The site on this target, the BRCT domain of DNA ligase from Thioalkalivibrio sulfidiphilus, poses a mixed chemical problem. Its helices present both positive and negative charges, while the adjoining strand and loop offer mostly small side chains and backbone. A binder has to accommodate both kinds of surface at once.

Target sequence: AEDLPLSGNTYVLTGALESMTREEAGDRLMALGAKVSGSVSKKTTAVIAGEAAGSKLAKAEKLGVPVLSEAEFLELIGE

Starting binder, a 68-residue helical minibinder: SNNISEDDEIALEARLFPLALRYRRAGMSEREIKRIVREMAIRNGLARRSALDLAYDVMLKVAEELAQ

Folding the sequences together gives this model.
Amino acid sequence: AEDLPLSGNTYVLTGALESMTREEAGDRLMALGAKVSGSVSKKTTAVIAGEAAGSKLAKAEKLGVPVLSEAEFLELIGE
Amino acid sequence: SNNISEDDEIALEARLFPLALRYRRAGMSEREIKRIVREMAIRNGLARRSALDLAYDVMLKVAEELAQ
Repeated sequence: AEDLPLSGNTYVLTGALESMTREEAGDRLMALGAKVSGSVSKKTTAVIAGEAAGSKLAKAEKLGVPVLSEAEFLELIGE
Repeated sequence: SNNISEDDEIALEARLFPLALRYRRAGMSEREIKRIVREMAIRNGLARRSALDLAYDVMLKVAEELAQ
């Protein structure tokens, strides 16, 4: 459990993902050991931004938090 | 797609979070609260997919609040 691929990482999901719901994406991340948060902070590893991402994307930019596209997210989770 | 602006959606989420938190503290299940939040979001103009996503986000924040 402690050695899962994304252990220690925190992600925020925003916008509309084409491939799956936000809950499905969150479940995939947690299965790899990650945490999913509803709010962007300096501790956020990356924001995963689907279509029409809004204020969470702006906050990520302000805080210097990396932003992943849906394609990059799918690579992250092994799709 | 949604029939409300992003600003109105943000305001809606901010209104629904305290209600969801109150219901959770009163012992209502996460599943039932998600259903209620989704229905309220749809009534306020969100598409069904966006309402599902909003309800998920609200419940993440509720869980984070209770863990503090």

All structures here are computed, and every effect on binding is an estimate that no experiment has checked. Each trial mutates the incumbent, the best design so far, and is judged against it.

## Trial 1: E6T+Y56N

Binder E6, in helix 1, rests against target G54, and binder Y56, in helix 3, lies across target R22 and E23. What E6T+Y56N is predicted to do to binding is weaken it greatly. The variant has no reliable placement on the target. Asparagine probably cannot cover those long side chains as an aromatic ring does, but E6T may share the blame.

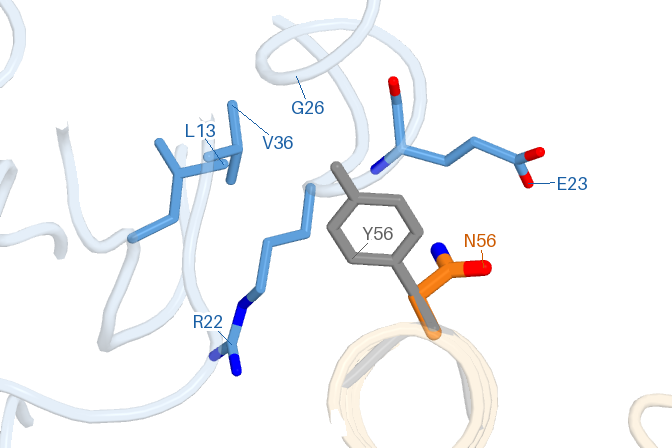
Y56N near target R22 and E23, with the variant overlaid on the earlier pose, the old side chain gray, the new one orange and target residues blue. Only one of the repeated predictions is pictured each time, with dashes for its possible hydrogen bonds; the text goes by what most predictions agree on, which may be fewer bonds.

## Trial 2: E6M

Here only binder E6, the neighbor of target G54, changes. Once E6M is introduced, the modeled binder becomes neither appreciably tighter nor weaker. Methionine just grazes target A52 and G54, suggesting that the negative charge adds little in this design. The incumbent stays.

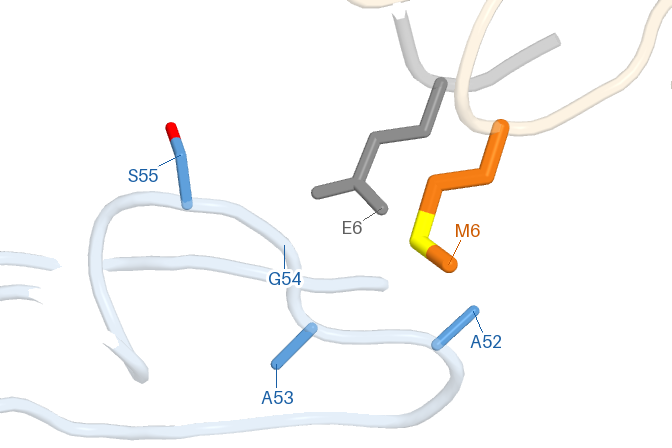
E6M beside target A52, A53, G54 and S55.

## Trial 3: D53Y+L60I

In helix 3, binder D53 touches target R22 and hydrogen-bonds to its backbone, while binder L60 sits against target V36, S37 and G38. If D53Y+L60I is made, binding is likely to be far poorer. No convincing complex emerges. Tyrosine puts bulk where a small acid met an arginine, and isoleucine moves leucine's branch closer to the backbone, so either could spoil the fit.

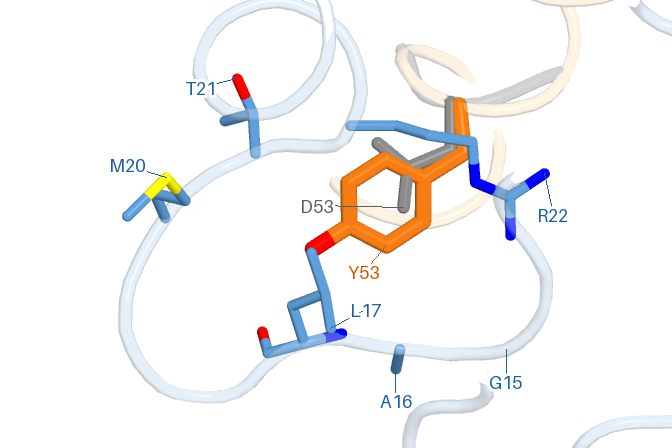
D53Y near target M20, T21 and R22, with the variant overlaid on the earlier pose.

## Trial 4: E6D+Y56M+E64R

Binder E6 touches target G54, and binder Y56 covers target R22 and E23. Binder E64, late in helix 3, hydrogen-bonds to target S37 and the G38 backbone. For E6D+Y56M+E64R, predicted binding is much lower, and the docking is uncertain. Losing the ring and replacing a hydrogen-bond acceptor with a donor are both plausible causes, though no mutation is isolated.

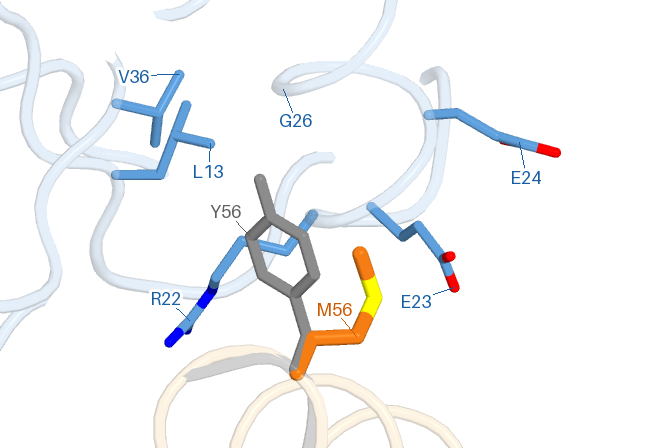
Y56M near target R22, E23 and G26, with the variant overlaid on the earlier pose.

## Trial 5: R49K+Y56E+K61N

All of these sit in helix 3. Binder R49 hydrogen-bonds to the backbone of target L17 and M20 and touches T21, binder Y56 covers target R22 and E23, and binder K61 leans on target G38. R49K+Y56E+K61N is a large predicted loss for binding, with no trustworthy pose. Glutamate at 56 could be repelled by target E23. More broadly, every replacement of Y56 has fared badly, although always alongside other mutations.

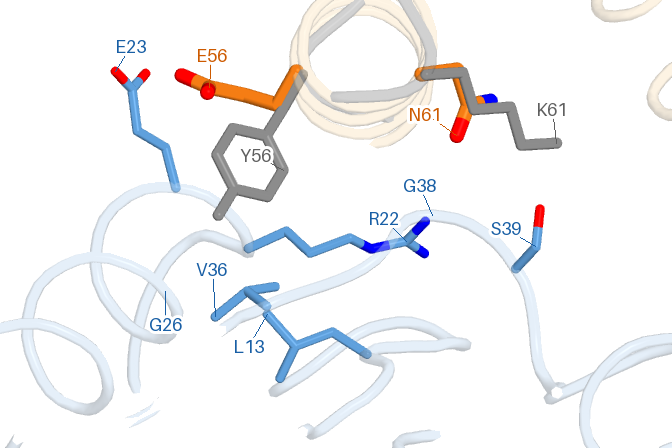
K61N and Y56E near target R22, E23, G38 and S39, with the variant overlaid on the earlier pose.

## Trial 6: K34R+K61N

Binder K34, in helix 2, forms a salt bridge with target E23, and binder K61 rests on target G38. When K34R+K61N is introduced into the incumbent, predicted binding is improved, and both mutations carry forward.

R34 keeps the salt bridge. N61 still touches target G38 and now hydrogen-bonds to the backbone of G38 and S39 and to the S39 side chain. Binder D57 also reaches target G38. In exchange, binder R49 leaves target T21, and binder D53 and E64 lose their backbone hydrogen bonds.

A short amide that can both donate and accept hydrogen bonds suits an exposed glycine-serine loop. That makes N61 the likelier contributor, and an unlikely culprit in trial 5, but R34 may help too.

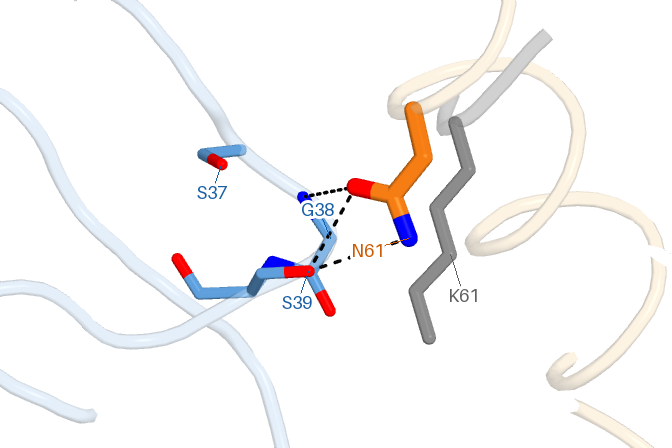
K61N beside target S37, G38 and S39.

## Trial 7: A26S

Binder A26, in helix 1, has no lasting contact with the target. What A26S does to computed binding is leave it about as is. Serine makes no steady contact either, so the added hydroxyl appears to matter little. The incumbent is unchanged.

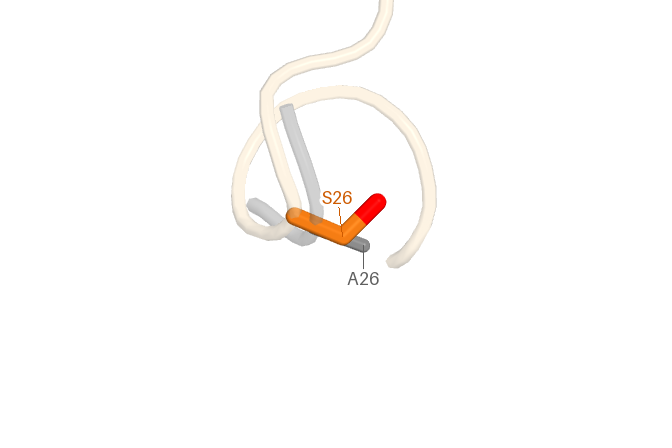
A26S, with no target residue near enough to draw.

## Trial 8: R34M+R49Y

Binder R34 pairs with target E23, and binder R49 hydrogen-bonds to the backbone of target L17 and M20. Once R34M+R49Y is introduced, the design is expected to be a weaker binder.

M34 has no stable partner, and Y49 lies against target A52 instead. Binder E6 loses its contact with target G54 and a hydrogen bond to the S55 backbone, and binder D53 no longer presses against target R22. The missing salt bridge or a shift caused by the tyrosine could each explain the decline.

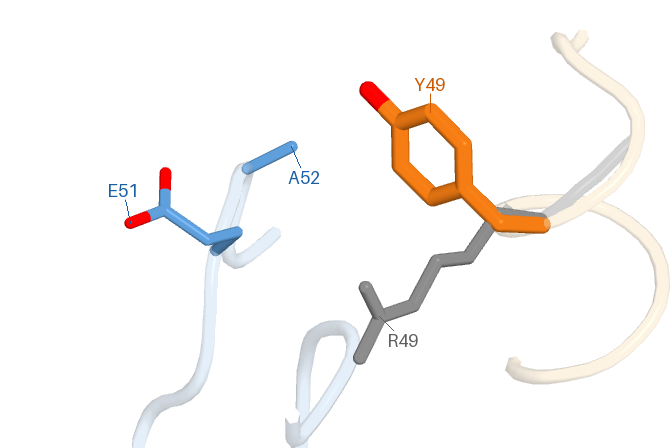
R49Y near target E51 and A52, with the old binder overlaid on the new pose.

## Trial 9: L60Q

Binder L60 covers target V36, S37 and G38, where the strand runs into the loop. If L60Q is made, binding is likely to be much poorer. The binder no longer settles into a credible position, and this time a single mutation is responsible. Leucine presumably supplies close nonpolar contact, whereas a buried amide would shed water without necessarily finding partners.

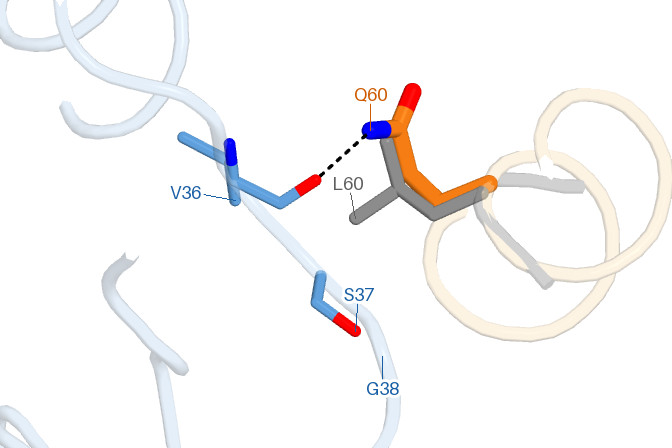
L60Q beside target V36, S37 and G38.

## Trial 10: N61T+E64L

Binder N61 hydrogen-bonds to the target's G38 and S39 loop, and binder E64 to target S37. For N61T+E64L, modeled binding is far lower.

T61 keeps the backbone bonds but loses the one to the S39 side chain. L64 touches target K35 and S37, though its side chain cannot hydrogen-bond. Helix 1 gains contacts, with binder D7, E9 and I10 meeting target K62, S55 and K59 respectively. Meanwhile, binder R34 loses its bridge to target E23, and binder E6 and D53 lose contacts with target S55 and R22. The binder seems to shift, perhaps because the bonds to target S37 and S39 help hold it in register.

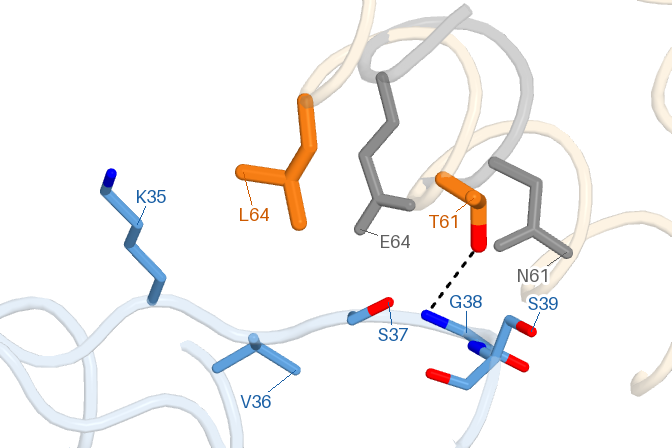
N61T and E64L beside target K35 through S39.

## Trial 11: P18A

Binder P18 lies within helix 1 and does not steadily touch the target. P18A is a predicted gain for binding and joins the incumbent. A18 also stays clear of the target, so contacts don't explain the result. Proline lacks the backbone NH that a helix uses for hydrogen bonding, and alanine may make helix 1 more regular.

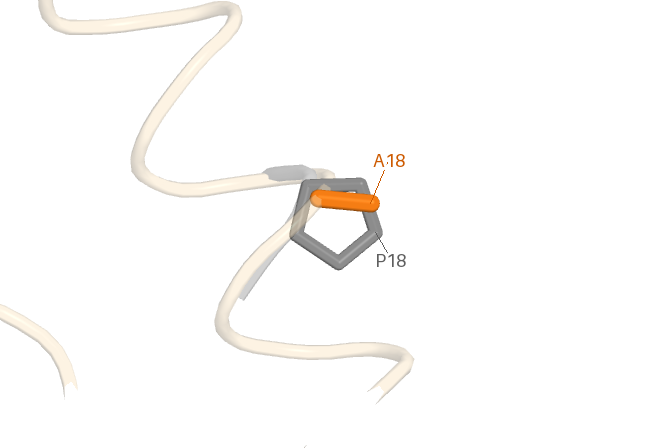
P18A, with no target residue within drawing range.

## Trial 12: E13F+A47S

In the incumbent, binder E13 in helix 1 forms a salt bridge with target K56, while binder A47, in a loop, has no regular target partner. When E13F+A47S is introduced, predicted binding is weakened.

Neither new residue holds a contact, and binder E6 and I10 come away from target S55. Binder R49, D53 and E64 recover the contacts lost in trial 6, which evidently doesn't compensate. Removing the acid probably loosens helix 1, although A47S is not tested separately.

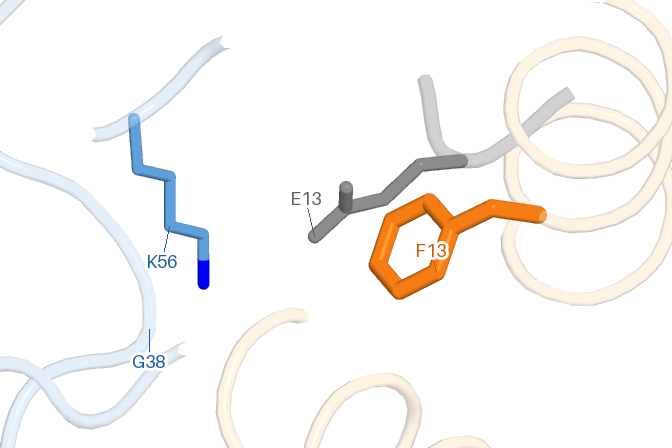
E13F near target G38 and K56.

## Trial 13: I33T

Binder I33, in helix 2, makes no persistent target contact. What I33T is predicted to do to binding is leave it essentially as it stands. Threonine doesn't engage the target either, and may be tolerated because it keeps the branched shape. It is not carried forward.

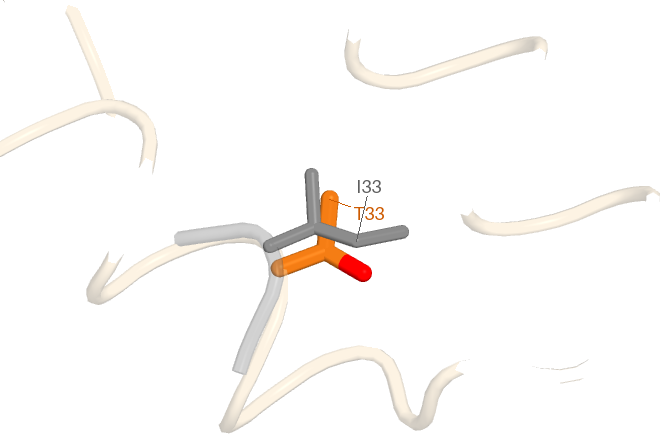
I33T, with no target residue close enough to show.

## Trial 14: L60T

This mutation replaces the binder leucine lying over target V36, S37 and G38. Once L60T is introduced, the design is predicted to bind far more weakly, with no well-defined pose. Threonine is shorter and more polar. Together with glutamine, and less directly isoleucine in trial 3, it suggests that this spot needs both leucine's nonpolar surface and its shape.

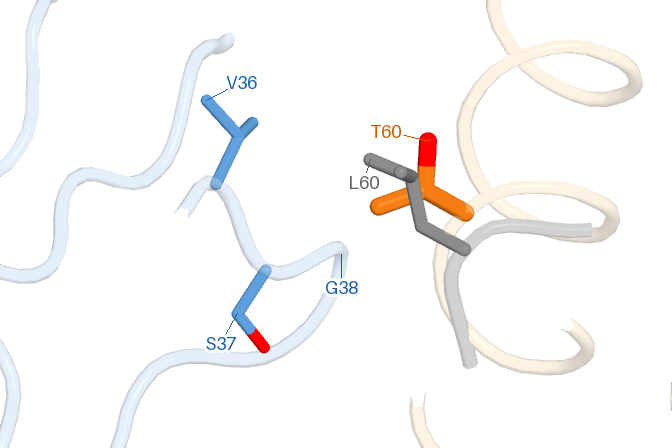
L60T next to target V36, S37 and G38.

## Trial 15: E13L

Binder E13, the salt-bridge partner of target K56, now changes alone. If E13L is made, binding is likely to be far poorer. The model cannot place this variant with any certainty. Neither leucine nor phenylalanine can pair with lysine's charge, which supports a role for the acid, though it doesn't explain why this drop exceeds that of trial 12.

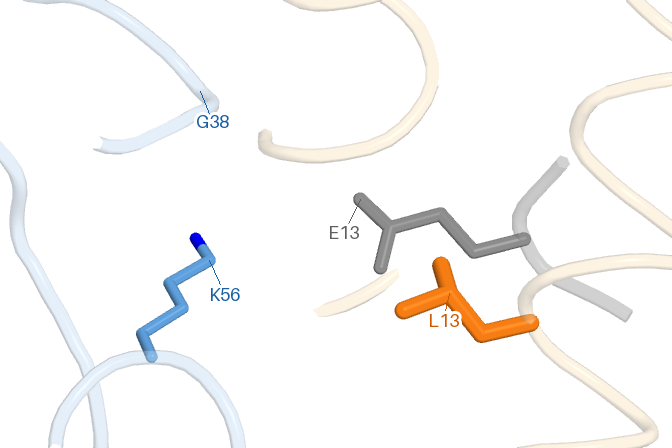
E13L near target G38 and K56.

## Trial 16: E6R

Binder E6 now touches target G54 and S55 and hydrogen-bonds to the S55 backbone. For E6R, computed binding is much lower.

R6 bonds to the backbone of target A53 instead. Binder I10 leaves target S55, and the salt bridges from binder E13 to target K56 and from binder D53 to target R22 disappear. The contacts lost in trial 6 return, again without rescue. Since methionine was tolerated in the starting design, the trouble may be less the missing acid than a long positive side chain near the target's lysines.

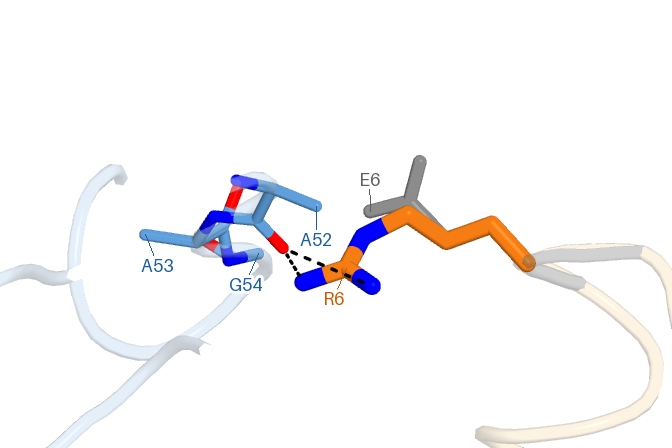
E6R near target A52, A53 and G54, with the old binder overlaid on the new pose.

## Trial 17: A26S+R49N+L54F

Binder R49 hydrogen-bonds to the backbone of target L17 and M20, while binder A26 and L54, the latter in helix 3, have no steady target partners. A26S+R49N+L54F is a predicted gain for binding, and the variant becomes the incumbent.

None of the new residues holds a target contact, so the interface offers no direct explanation. F54 might improve the binder's internal packing, and R49's hydrogen bonds appear dispensable here. A26S was neutral earlier, which points toward R49N or L54F without separating them.

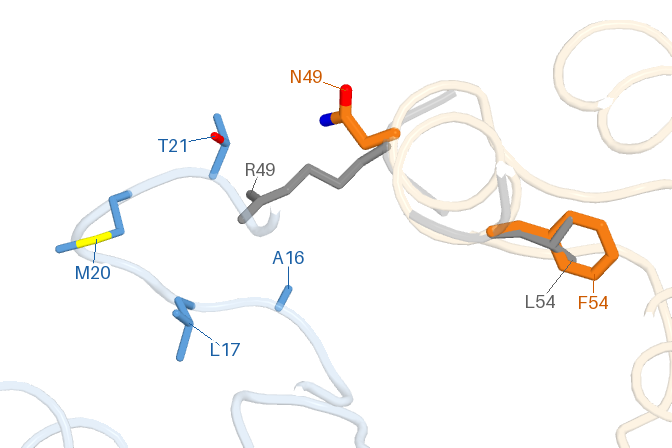
R49N and L54F near target A16, L17, M20 and T21.

## The resulting design

The best design overall is that of trial 17, carrying P18A+A26S+K34R+R49N+L54F+K61N. It is predicted to bind far better than the starting design, and its interface is modeled with confidence.

Final binder: SNNISEDDEIALEARLFALALRYRRSGMSEREIRRIVREMAIRNGLARNSALDFAYDVMLNVAEELAQ

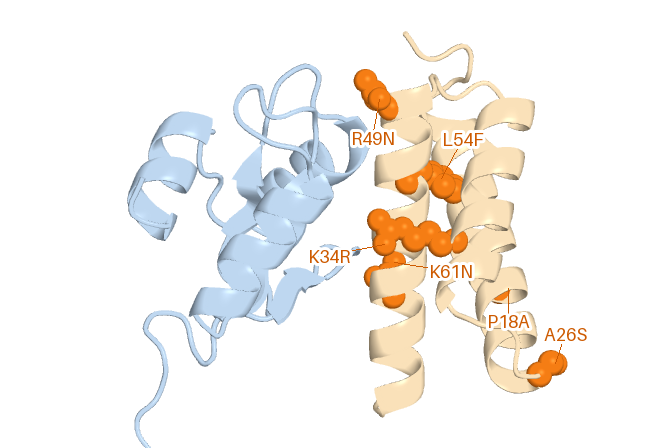
The whole final complex, with the target pale blue, the binder pale orange and side chains that differ from the start as orange spheres.

The predictions favor a binder whose helix 3 combines a nonpolar center with well-placed polar groups. Leucine at binder 60 covers target V36, S37 and G38, and tyrosine at 56 lies over target R22 and E23, though the evidence for tyrosine comes only from combined mutations. Asparagine at binder 61 and glutamate at 64 provide hydrogen bonds to target S37 through S39.

Around that center, the models favor complementary charges: acids at binder 53 and 57 for target R22, acids at 13 and 57 for target K56, and a base at 34 for target E23. Of these, E13 has the most direct support. Binder E6 and I10 hold helix 1 against target S55. Away from the interface, alanine is preferred to proline at binder 18, and position 49 need not contact the target.

The predictions argue against polar residues at binder 60, hydrophobic ones at 13 and arginine at 6, and, less firmly, against giving up the ring at 56 or the hydrogen-bonding side chains at 61 and 64.